Designing a minibinder against an archaeal tRNA modification protein

The binder covers a patch of helix and loop on a tRNA modification protein from Halapricum desulfuricans. The patch mixes exposed phenylalanines and a proline with acidic residues, lysines and small polar side chains.

The target sequence, possibly one domain of the protein: MTEAASEMDLDTLARVVTYQFGPDGAALFDDPDLEITRSTSGRPRQIIAPDGRLVTYSTTGRFTLGLAGGRRLHESLPHPDYRIVVGDESEPFVRDGKNVFAKFVREVDPNVRPGDEVLVTHHRGDLLAVGRAELPAGDMLDFETGMAVAVRDGAED

The starting binder, 88 residues long: DEERELALQYYAQKLFKLMLKAGFPEKTQKKVFKAYKKVMKAEDEEESEEAAEELLKLLREVIKAAKEKGLGLDFSEIYDDIKEALFN

Structure prediction before any mutation:
């Protein structure tokens, strides 16, 4: 059950996204056609644009990314912010929704911490997926076998 | 079963890395990925065995081409890892 986002909703969403992703993240909600769903308590739950779900607002006070949201952040956030970079050997697997092993991480935003929502990108720049970091950035580059990103949704070619 | 799927993904990605370094064409990479996906999508034991055999047959062809490039040992090691993951 969706409804148009109110000005009060947009103010709340802007504060959360700025806290989570910095000021460049606010571009996520620069869309006149946003719709929301609500929890039973009335709190915004899903934020939906015409091109798909941007985010879900979790009970922890943070957003989880939908693929449409990831695409918008990919455009608005400067490299290397929130990015996990992989190569050609990972691309078809990641686009298919498979998780990212630390072994295949080529670069990572050094500020990434476990639980962060991240963008998995190709070294040429393309967005491959959105998901949740499972390791801090340093461990992603040092580990041979650990899970770096739990992929939520892969970006089709 | 989940451990097996993770092992298969891991070794398939190592194979892709070697194929890219060795200069295998994109269409060969797509064939390998398609065969890998068939293994992952198999719903019963007969389908699983057929998909596994198809993947291994394709990998033997890749190894033959890799030997012509002087890389046969590296690919043979990954073949053994994939075969073990498929059946153990």
């Amino acid at each position: 059950m969706t409804e148009a986002a109110s000005e009060m909703d947009l103010d709340t969403l802007a504060r959360v996204v700025t806290y989570q992703f910095g000021p460049d993240g606010a571009a996520l909600f620069d869309d006149p056609d946003l719709e929301i769903t609500r929890s039973t308590s009335g709190r915004p739950r899903q934020i939906i644009a015409p091109d798909g779900r941007l985010v879900t607002y979790s009970t922890t006070g943070r957003f989880t990314l939908g693929l449409a949201g990831g695409r918008r952040l990919h455009e608005s956030l400067p490299h290397p912010d929130y990015r996990i970079v992989v190569g050609d050997e990972s691309e078809p697997f990641v686009r298919d929704g498979k998780n990212v092993f630390a072994k295949f991480v080529r670069e990572v935003d050094p500020n990434v911490r476990p639980g962060d929502e991240v963008l998995v990108t190709h070294h040429r720049g393309d967005l491959l997926a959105v998901g949740r970091a499972e390791l801090p950035a340093g461990d992603m580059l040092d580990f041979e076998t650990g899970m770096a990103v739990a992929v939520r949704d892969g970006a089709e070619d | 079963d989940e451990e097996r799927e993770l092992a298969l993904q891991y070794y398939a990605q190592k194979l892709f890395k070697l194929m890219l370094k060795a200069g295998f064409p994109e269409k060969t990479q797509k064939k390998v990925f398609k065969a890998y996906k068939k293994v992952m999508k198999a719903e019963d034991e007969e389908e699983s065995e057929e998909a596994a055999e198809e993947l291994l047959k394709l990998l033997r062809e890749v190894i033959k081409a890799a030997k012509e490039k002087g890389l046969g040992l590296d690919f043979s090691e990954i073949y053994d890892d994939i075969k073990e993951a498929l059946f153990n």

Nothing here is measured in a laboratory: both the structures and the effect of each swap come from computer prediction.

The helical part of the target site includes Asp88, Glu89, Ser90, Pro92, Phe93, Asp96, Lys103 and Phe104, while Lys98, Asn99 and Phe101 lie in loops. The binder meets them with its first two helices. Every swap is in the binder, and each mutant is built on and compared with the baseline, the best design so far.

Q: What follows from Gln13→Phe in the first helix together with Tyr36→Leu in the second?

A: The modelled interface deteriorates sharply, and the baseline stays. The binder's Gln13 hydrogen-bonds to target Ser90 and lies against Phe93 and Phe104, while its Tyr36 also rests on Phe93. The mutant has no reliable placement, so its contacts cannot be read. Phenylalanine cannot make the hydrogen bond and leucine has no ring, and either loss could matter.

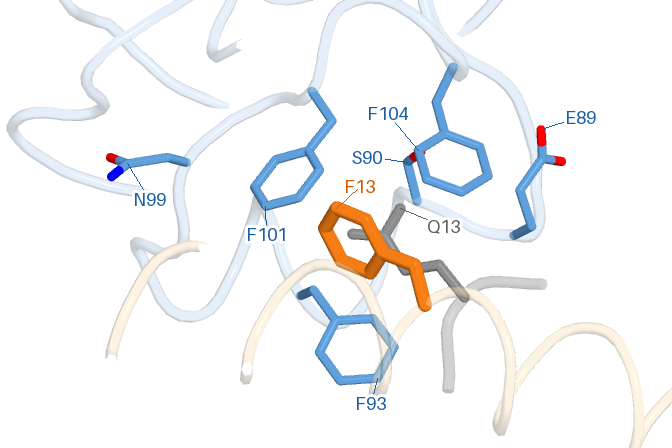
Gln13→Phe near target Ser90, Phe93 and Phe104, with the old side chain in gray, the new one in orange and target residues in blue. Here and below, any dashes link polar atoms that lie close in one sampled model; the text follows the consensus of the predictions, so the two can differ.

Q: How does the binder take two tyrosines, Gln9→Tyr and Lys37→Tyr?

A: It becomes a far poorer predicted binder, with no trustworthy docking, and both swaps are dropped. In the baseline, Gln9 hydrogen-bonds to the backbone of target Asn99 and touches Lys98 and Phe101, and Lys37 forms a salt bridge with target Asp96. Bulky, neutral rings probably reproduce these polar interactions badly.

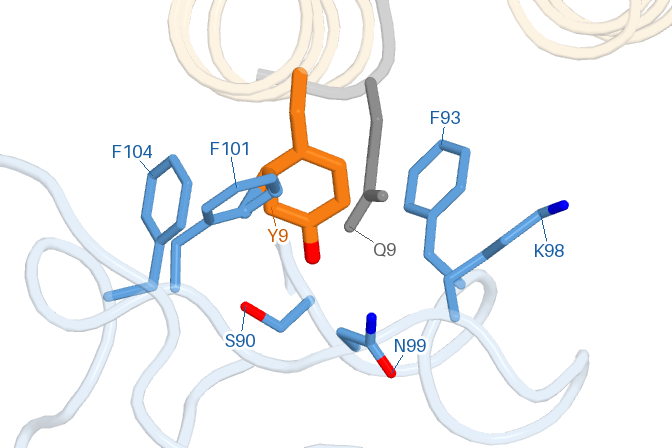
Gln9→Tyr beside target Lys98, Asn99 and Phe101.

Q: What about the conservative pair Lys14→Arg and Phe33→Tyr?

A: The pair is predicted to be harmful and is not kept. The binder's Lys14 only grazes target Phe104, whereas Arg14 lies against Lys103. On the second helix, Tyr33 keeps the old ring's packing on target Pro92, Phe93 and Asp96, and adds hydrogen bonds to Asp96 and the Pro92 backbone. These gains do not explain the decline, though burying a hydroxyl or bringing positive charges together could carry a cost.

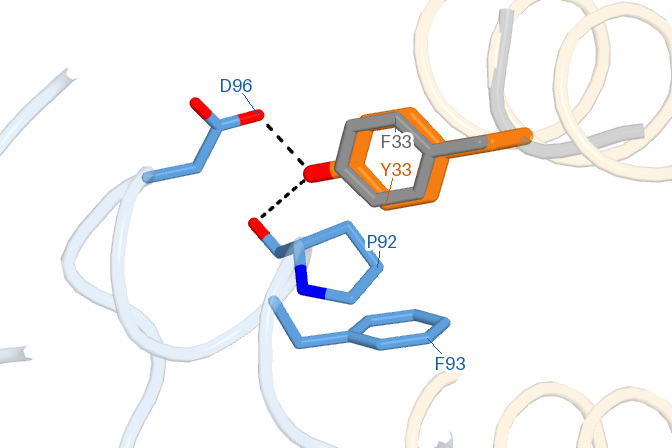
Phe33→Tyr with target Pro92, Phe93 and Asp96.

Q: How does Leu20→Ile fare alongside Lys41→Arg?

A: The modelled interface improves, and this mutant becomes the baseline. Ile20 sits against target Asp88 and Glu89 just as leucine does. On the second helix, Lys41 has no lasting contact, but Arg41 forms a salt bridge with target Asp96. The binder's Lys14 also settles against target Lys103. Arginine's broad charged tip suits a carboxylate, making the bridge a plausible contributor, but neither swap is tested alone.

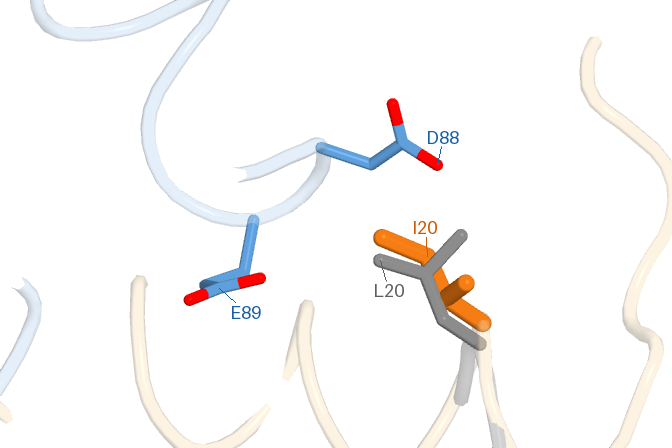
Leu20→Ile next to target Asp88 and Glu89.

Q: What happens to the second helix's contacts with Phe33→Arg and Lys37→Pro?

A: These swaps are expected to hurt badly, so the baseline stands. Arg33 gives up the ring's packing on target Pro92, Phe93 and Asp96 and instead hydrogen-bonds to the Asp88 backbone. Pro37 loses the bridge to Asp96, and proline tends to disrupt helices. The first helix is affected too: Phe16 leaves target Pro92 and Ile20 leaves Asp88 and Glu89. New contacts from binder Gln9 to target Phe93 and from binder Lys17 to target Phe104 apparently do not compensate.

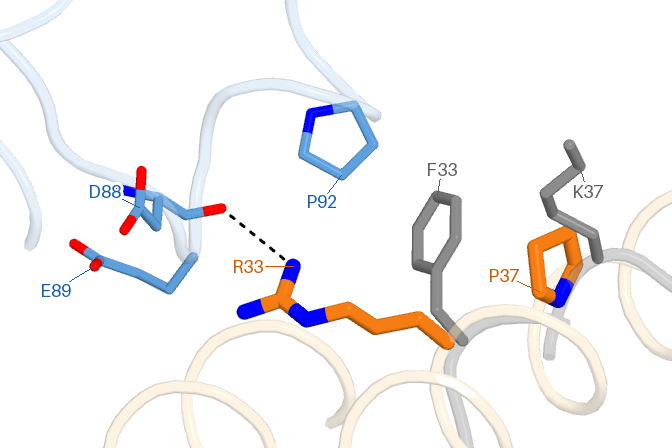
Phe33→Arg and Lys37→Pro with target Asp88, Glu89 and Pro92, the old binder laid onto the new pose.

Q: What comes of smaller side chains on the first helix, Gln13→Ala and Phe16→Leu?

A: Predicted binding falls steeply, no dependable pose emerges, and the mutant is discarded. Alanine cannot reach target Ser90 as glutamine does. Leucine replaces a ring that covers target Glu89, Pro92 and Phe93. Shrinking both may leave the middle of the interface underfilled.

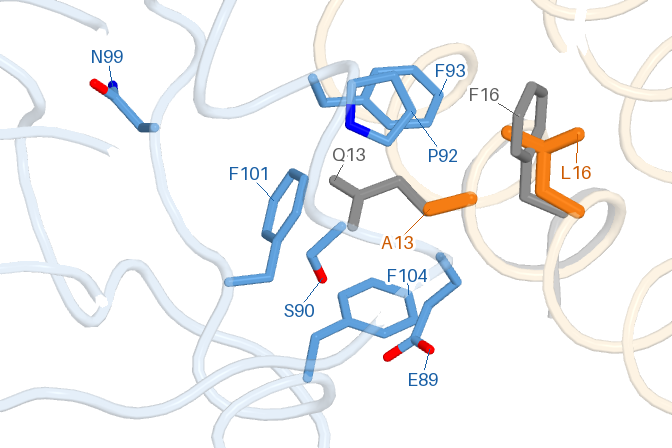
Gln13→Ala and Phe16→Leu near target Glu89, Ser90, Pro92, Phe93 and Phe104.

Q: How do Phe16→His, Ile20→Lys and Phe33→Tyr work together?

A: They are predicted to be very harmful, and none is carried forward. The binder's position becomes uncertain. Lys20 might seem to suit target Asp88 and Glu89, but all the swaps make hydrophobic side chains more polar, including those over target Pro92 and Phe93. Lost nonpolar packing is a reasonable guess at the cause.

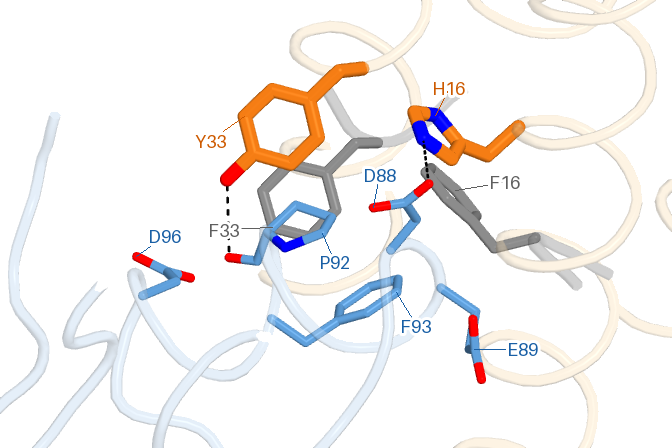
Phe33→Tyr and Phe16→His with target Glu89, Pro92, Phe93 and Asp96.

Q: Near the start of the first helix, what do Leu6→Asp and Tyr10→Ile do?

A: They give a better predicted binder, which takes over as the baseline. Asp6 touches target Phe101 as leucine does, and Ile10 keeps tyrosine's contacts with Phe101, Lys103 and Phe104. The binder's Lys14 now holds its charge close to target Lys103, normally an unfavorable arrangement. The contacts leave the gain unexplained.

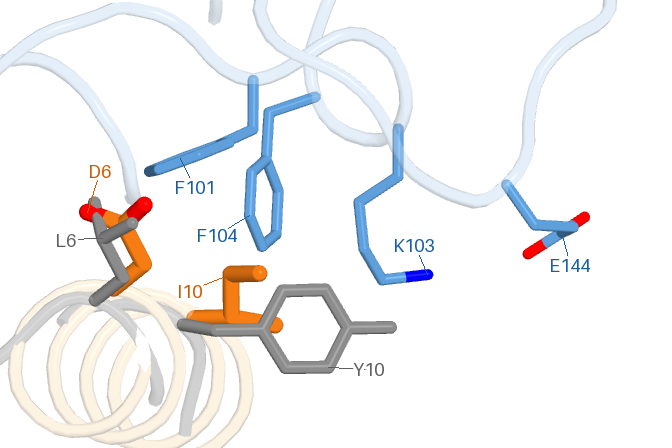
Tyr10→Ile and Leu6→Asp beside target Phe101, Lys103 and Phe104.

Q: What is the effect of Gln13→Glu, Lys37→Arg and, on the fourth helix, Glu77→Lys?

A: The modelled interface deteriorates greatly, and the swaps are abandoned. The binder shifts on the target, with Glu13 losing glutamine's contacts with Ser90, Phe93 and Phe104, and Arg37 no longer holding Asp96. Position 77 makes no steady contact either way. Glutamate has glutamine's shape but is charged and lacks its hydrogen-bond donor, so it may fit poorly among the target's rings, although the other swaps could contribute.

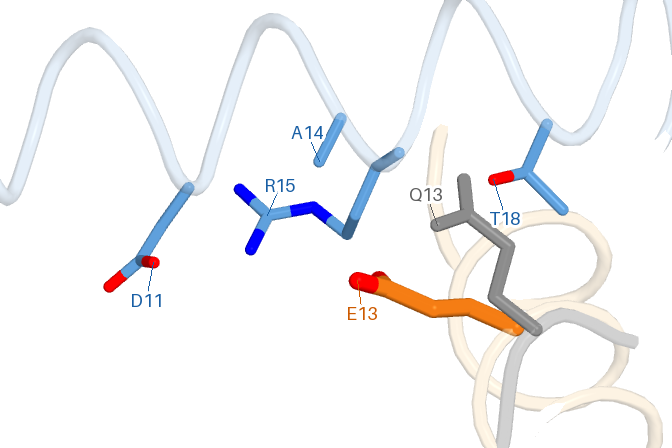
Gln13→Glu with target Asp11, Ala14, Arg15 and Thr18, the old binder laid onto the new pose.

Q: How does the first helix respond to Gln9→Lys with Ala12→Val?

A: This mutant is a much poorer predicted binder, lacks a credible pose and is set aside. Lysine would replace the amide bonded to target Asn99 with a positive charge near target Lys98. The binder's Ala12 lies against target Phe93, where branched valine may be too large. Either could be responsible.

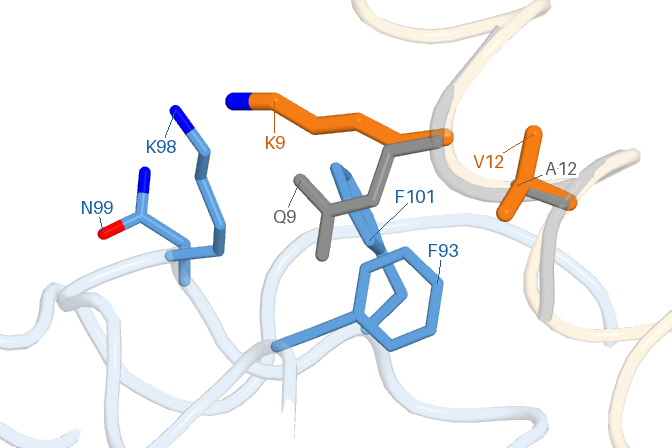
Gln9→Lys and Ala12→Val near target Phe93, Lys98, Asn99 and Phe101, the mutant laid onto the earlier design's pose.

Q: What if the second helix receives Glu26→Lys, Gln29→Lys and Arg41→Lys?

A: The set is predicted to be harmless but brings no gain, so the baseline is unchanged. Positions 26 and 29 have no regular contact with the target before or after. Lys41 loses arginine's bridge to target Asp96, which suggests that this bridge is dispensable, at least with extra positive charge on the helix.

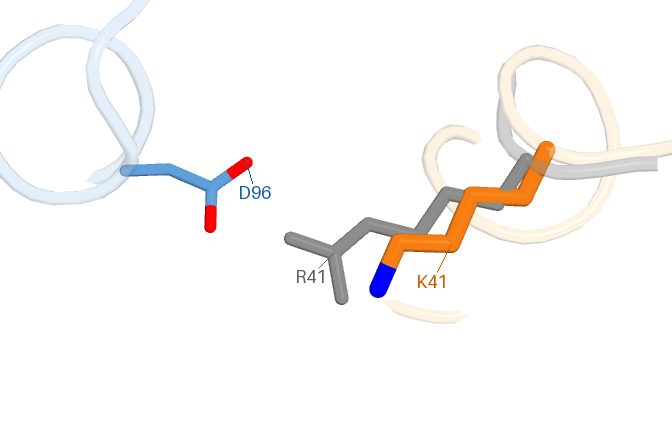
Arg41→Lys with target Asp96.

Q: What results from Phe16→Tyr with Met40→Arg?

A: The combination is expected to hurt and is not adopted. Tyr16 still covers target Glu89, Pro92 and Phe93, but the neighboring binder residue Ile20 loses touch with Glu89. Met40 has no steady partner, whereas Arg40 reaches target Lys98. The added hydroxyl may disturb local packing, or the arginine may sit uneasily beside another positive charge.

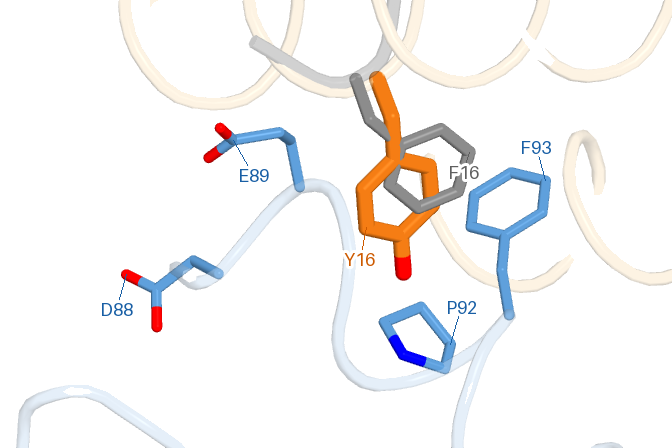
Phe16→Tyr among target Asp88, Glu89, Pro92 and Phe93.

Q: Where do Ile10→Tyr, Lys17→Ala and Lys37→Arg leave the design?

A: The modelled interface is about as good as before, and the baseline remains. Tyr10 meets target Phe101, Lys103 and Phe104 as isoleucine does, and Ala17 still touches Glu89. Arg37 rests on target Asp96 without the salt bridge, and binder Lys14 no longer has its charge near target Lys103. These positions seem tolerant, though small gains and losses could be cancelling.

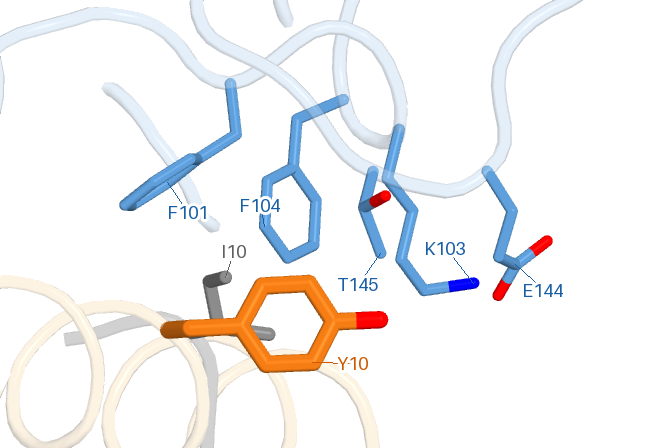
Ile10→Tyr near target Phe101, Lys103 and Phe104.

Q: How do Ile10→Leu and Arg41→Gln compare with the baseline?

A: They make a poorer predicted binder and are left behind. Leu10 stays on target Phe101 and Phe104 but loses Lys103, and neutral Gln41 has no bridge to Asp96. Since an earlier mutant loses that bridge without penalty, the cause may be the missing positive charge at position 41, leucine's different shape, or both.

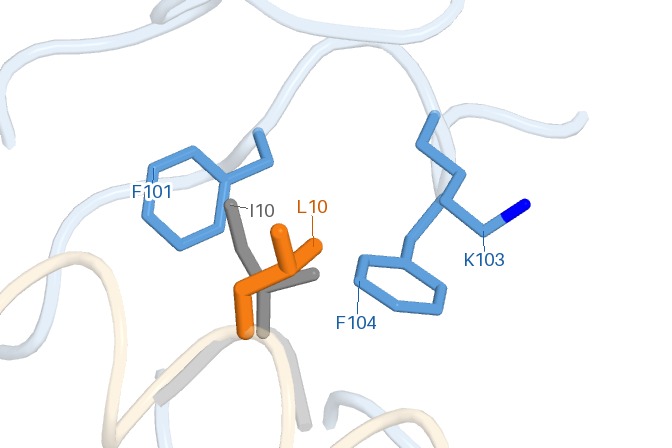
Ile10→Leu with target Phe101, Lys103 and Phe104.

Q: What do Lys14→Glu, Phe16→Met and, on the fourth helix, Leu73→Pro produce?

A: Together they are predicted to be helpful, and all enter the baseline. Glu14 keeps the packing on target Lys103 and Phe104 and turns a meeting of like charges into a salt bridge with Lys103. Met16 retains target Glu89 but gives up Pro92 and Phe93, and position 73 stays clear of the target. The charge reversal is the most natural explanation, though it is not isolated.

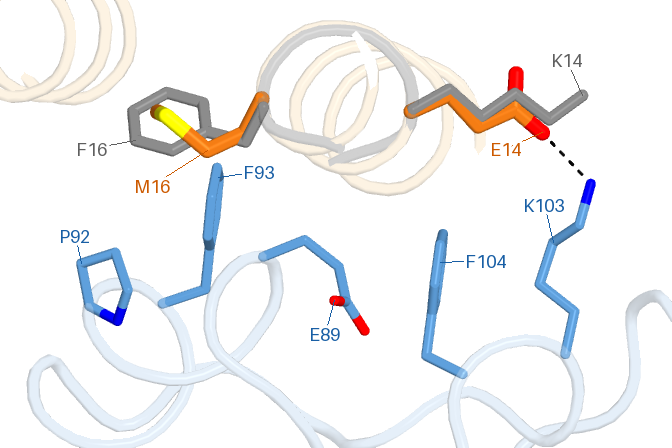
Lys14→Glu and Phe16→Met with target Glu89, Pro92, Phe93, Lys103 and Phe104.

This last mutant is the best overall, a far better predicted binder than the start, with a confidently modelled interface. It carries Leu6→Asp, Tyr10→Ile, Lys14→Glu, Phe16→Met, Leu20→Ile, Lys41→Arg and Leu73→Pro.

Its sequence: DEEREDALQIYAQELMKLMIKAGFPEKTQKKVFKAYKKVMRAEDEEESEEAAEELLKLLREVIKAAKEKGLGPDFSEIYDDIKEALFN

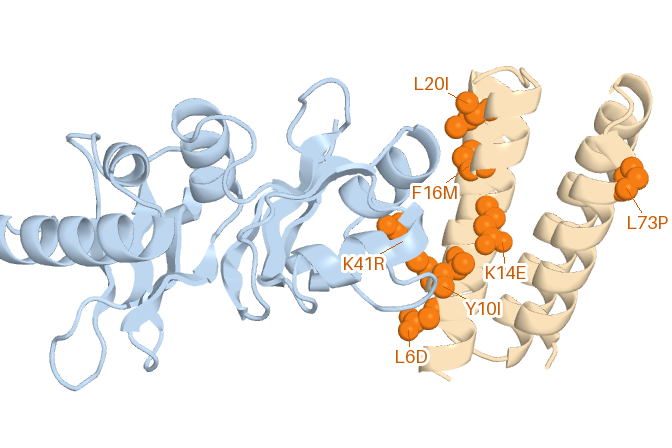
The final complex, with the target in pale blue, the binder in pale orange and side chains that differ from the start as orange spheres.

The predictions favor a binder that surrounds target Phe93 with a small Ala12, the amide of Gln13 and the rings of Phe33 and Tyr36. They favor keeping both glutamines, Gln9 bonded to the backbone of target Asn99 and Gln13 to Ser90. Binder position 10 suits isoleucine or tyrosine against target Phe101 and Phe104, and positions 16 and 20 suit nonpolar side chains such as methionine and isoleucine beside target Glu89. Around this packing, the preferred design pairs opposite charges, with Glu14 facing target Lys103 and with Lys37 and Arg41 facing target Asp96.

The changes to avoid, each seen only in combination, are replacing either glutamine, enlarging Ala12, adding polarity at positions 16, 20 or 33, putting proline or tyrosine at 37, and removing the positive charge at 41.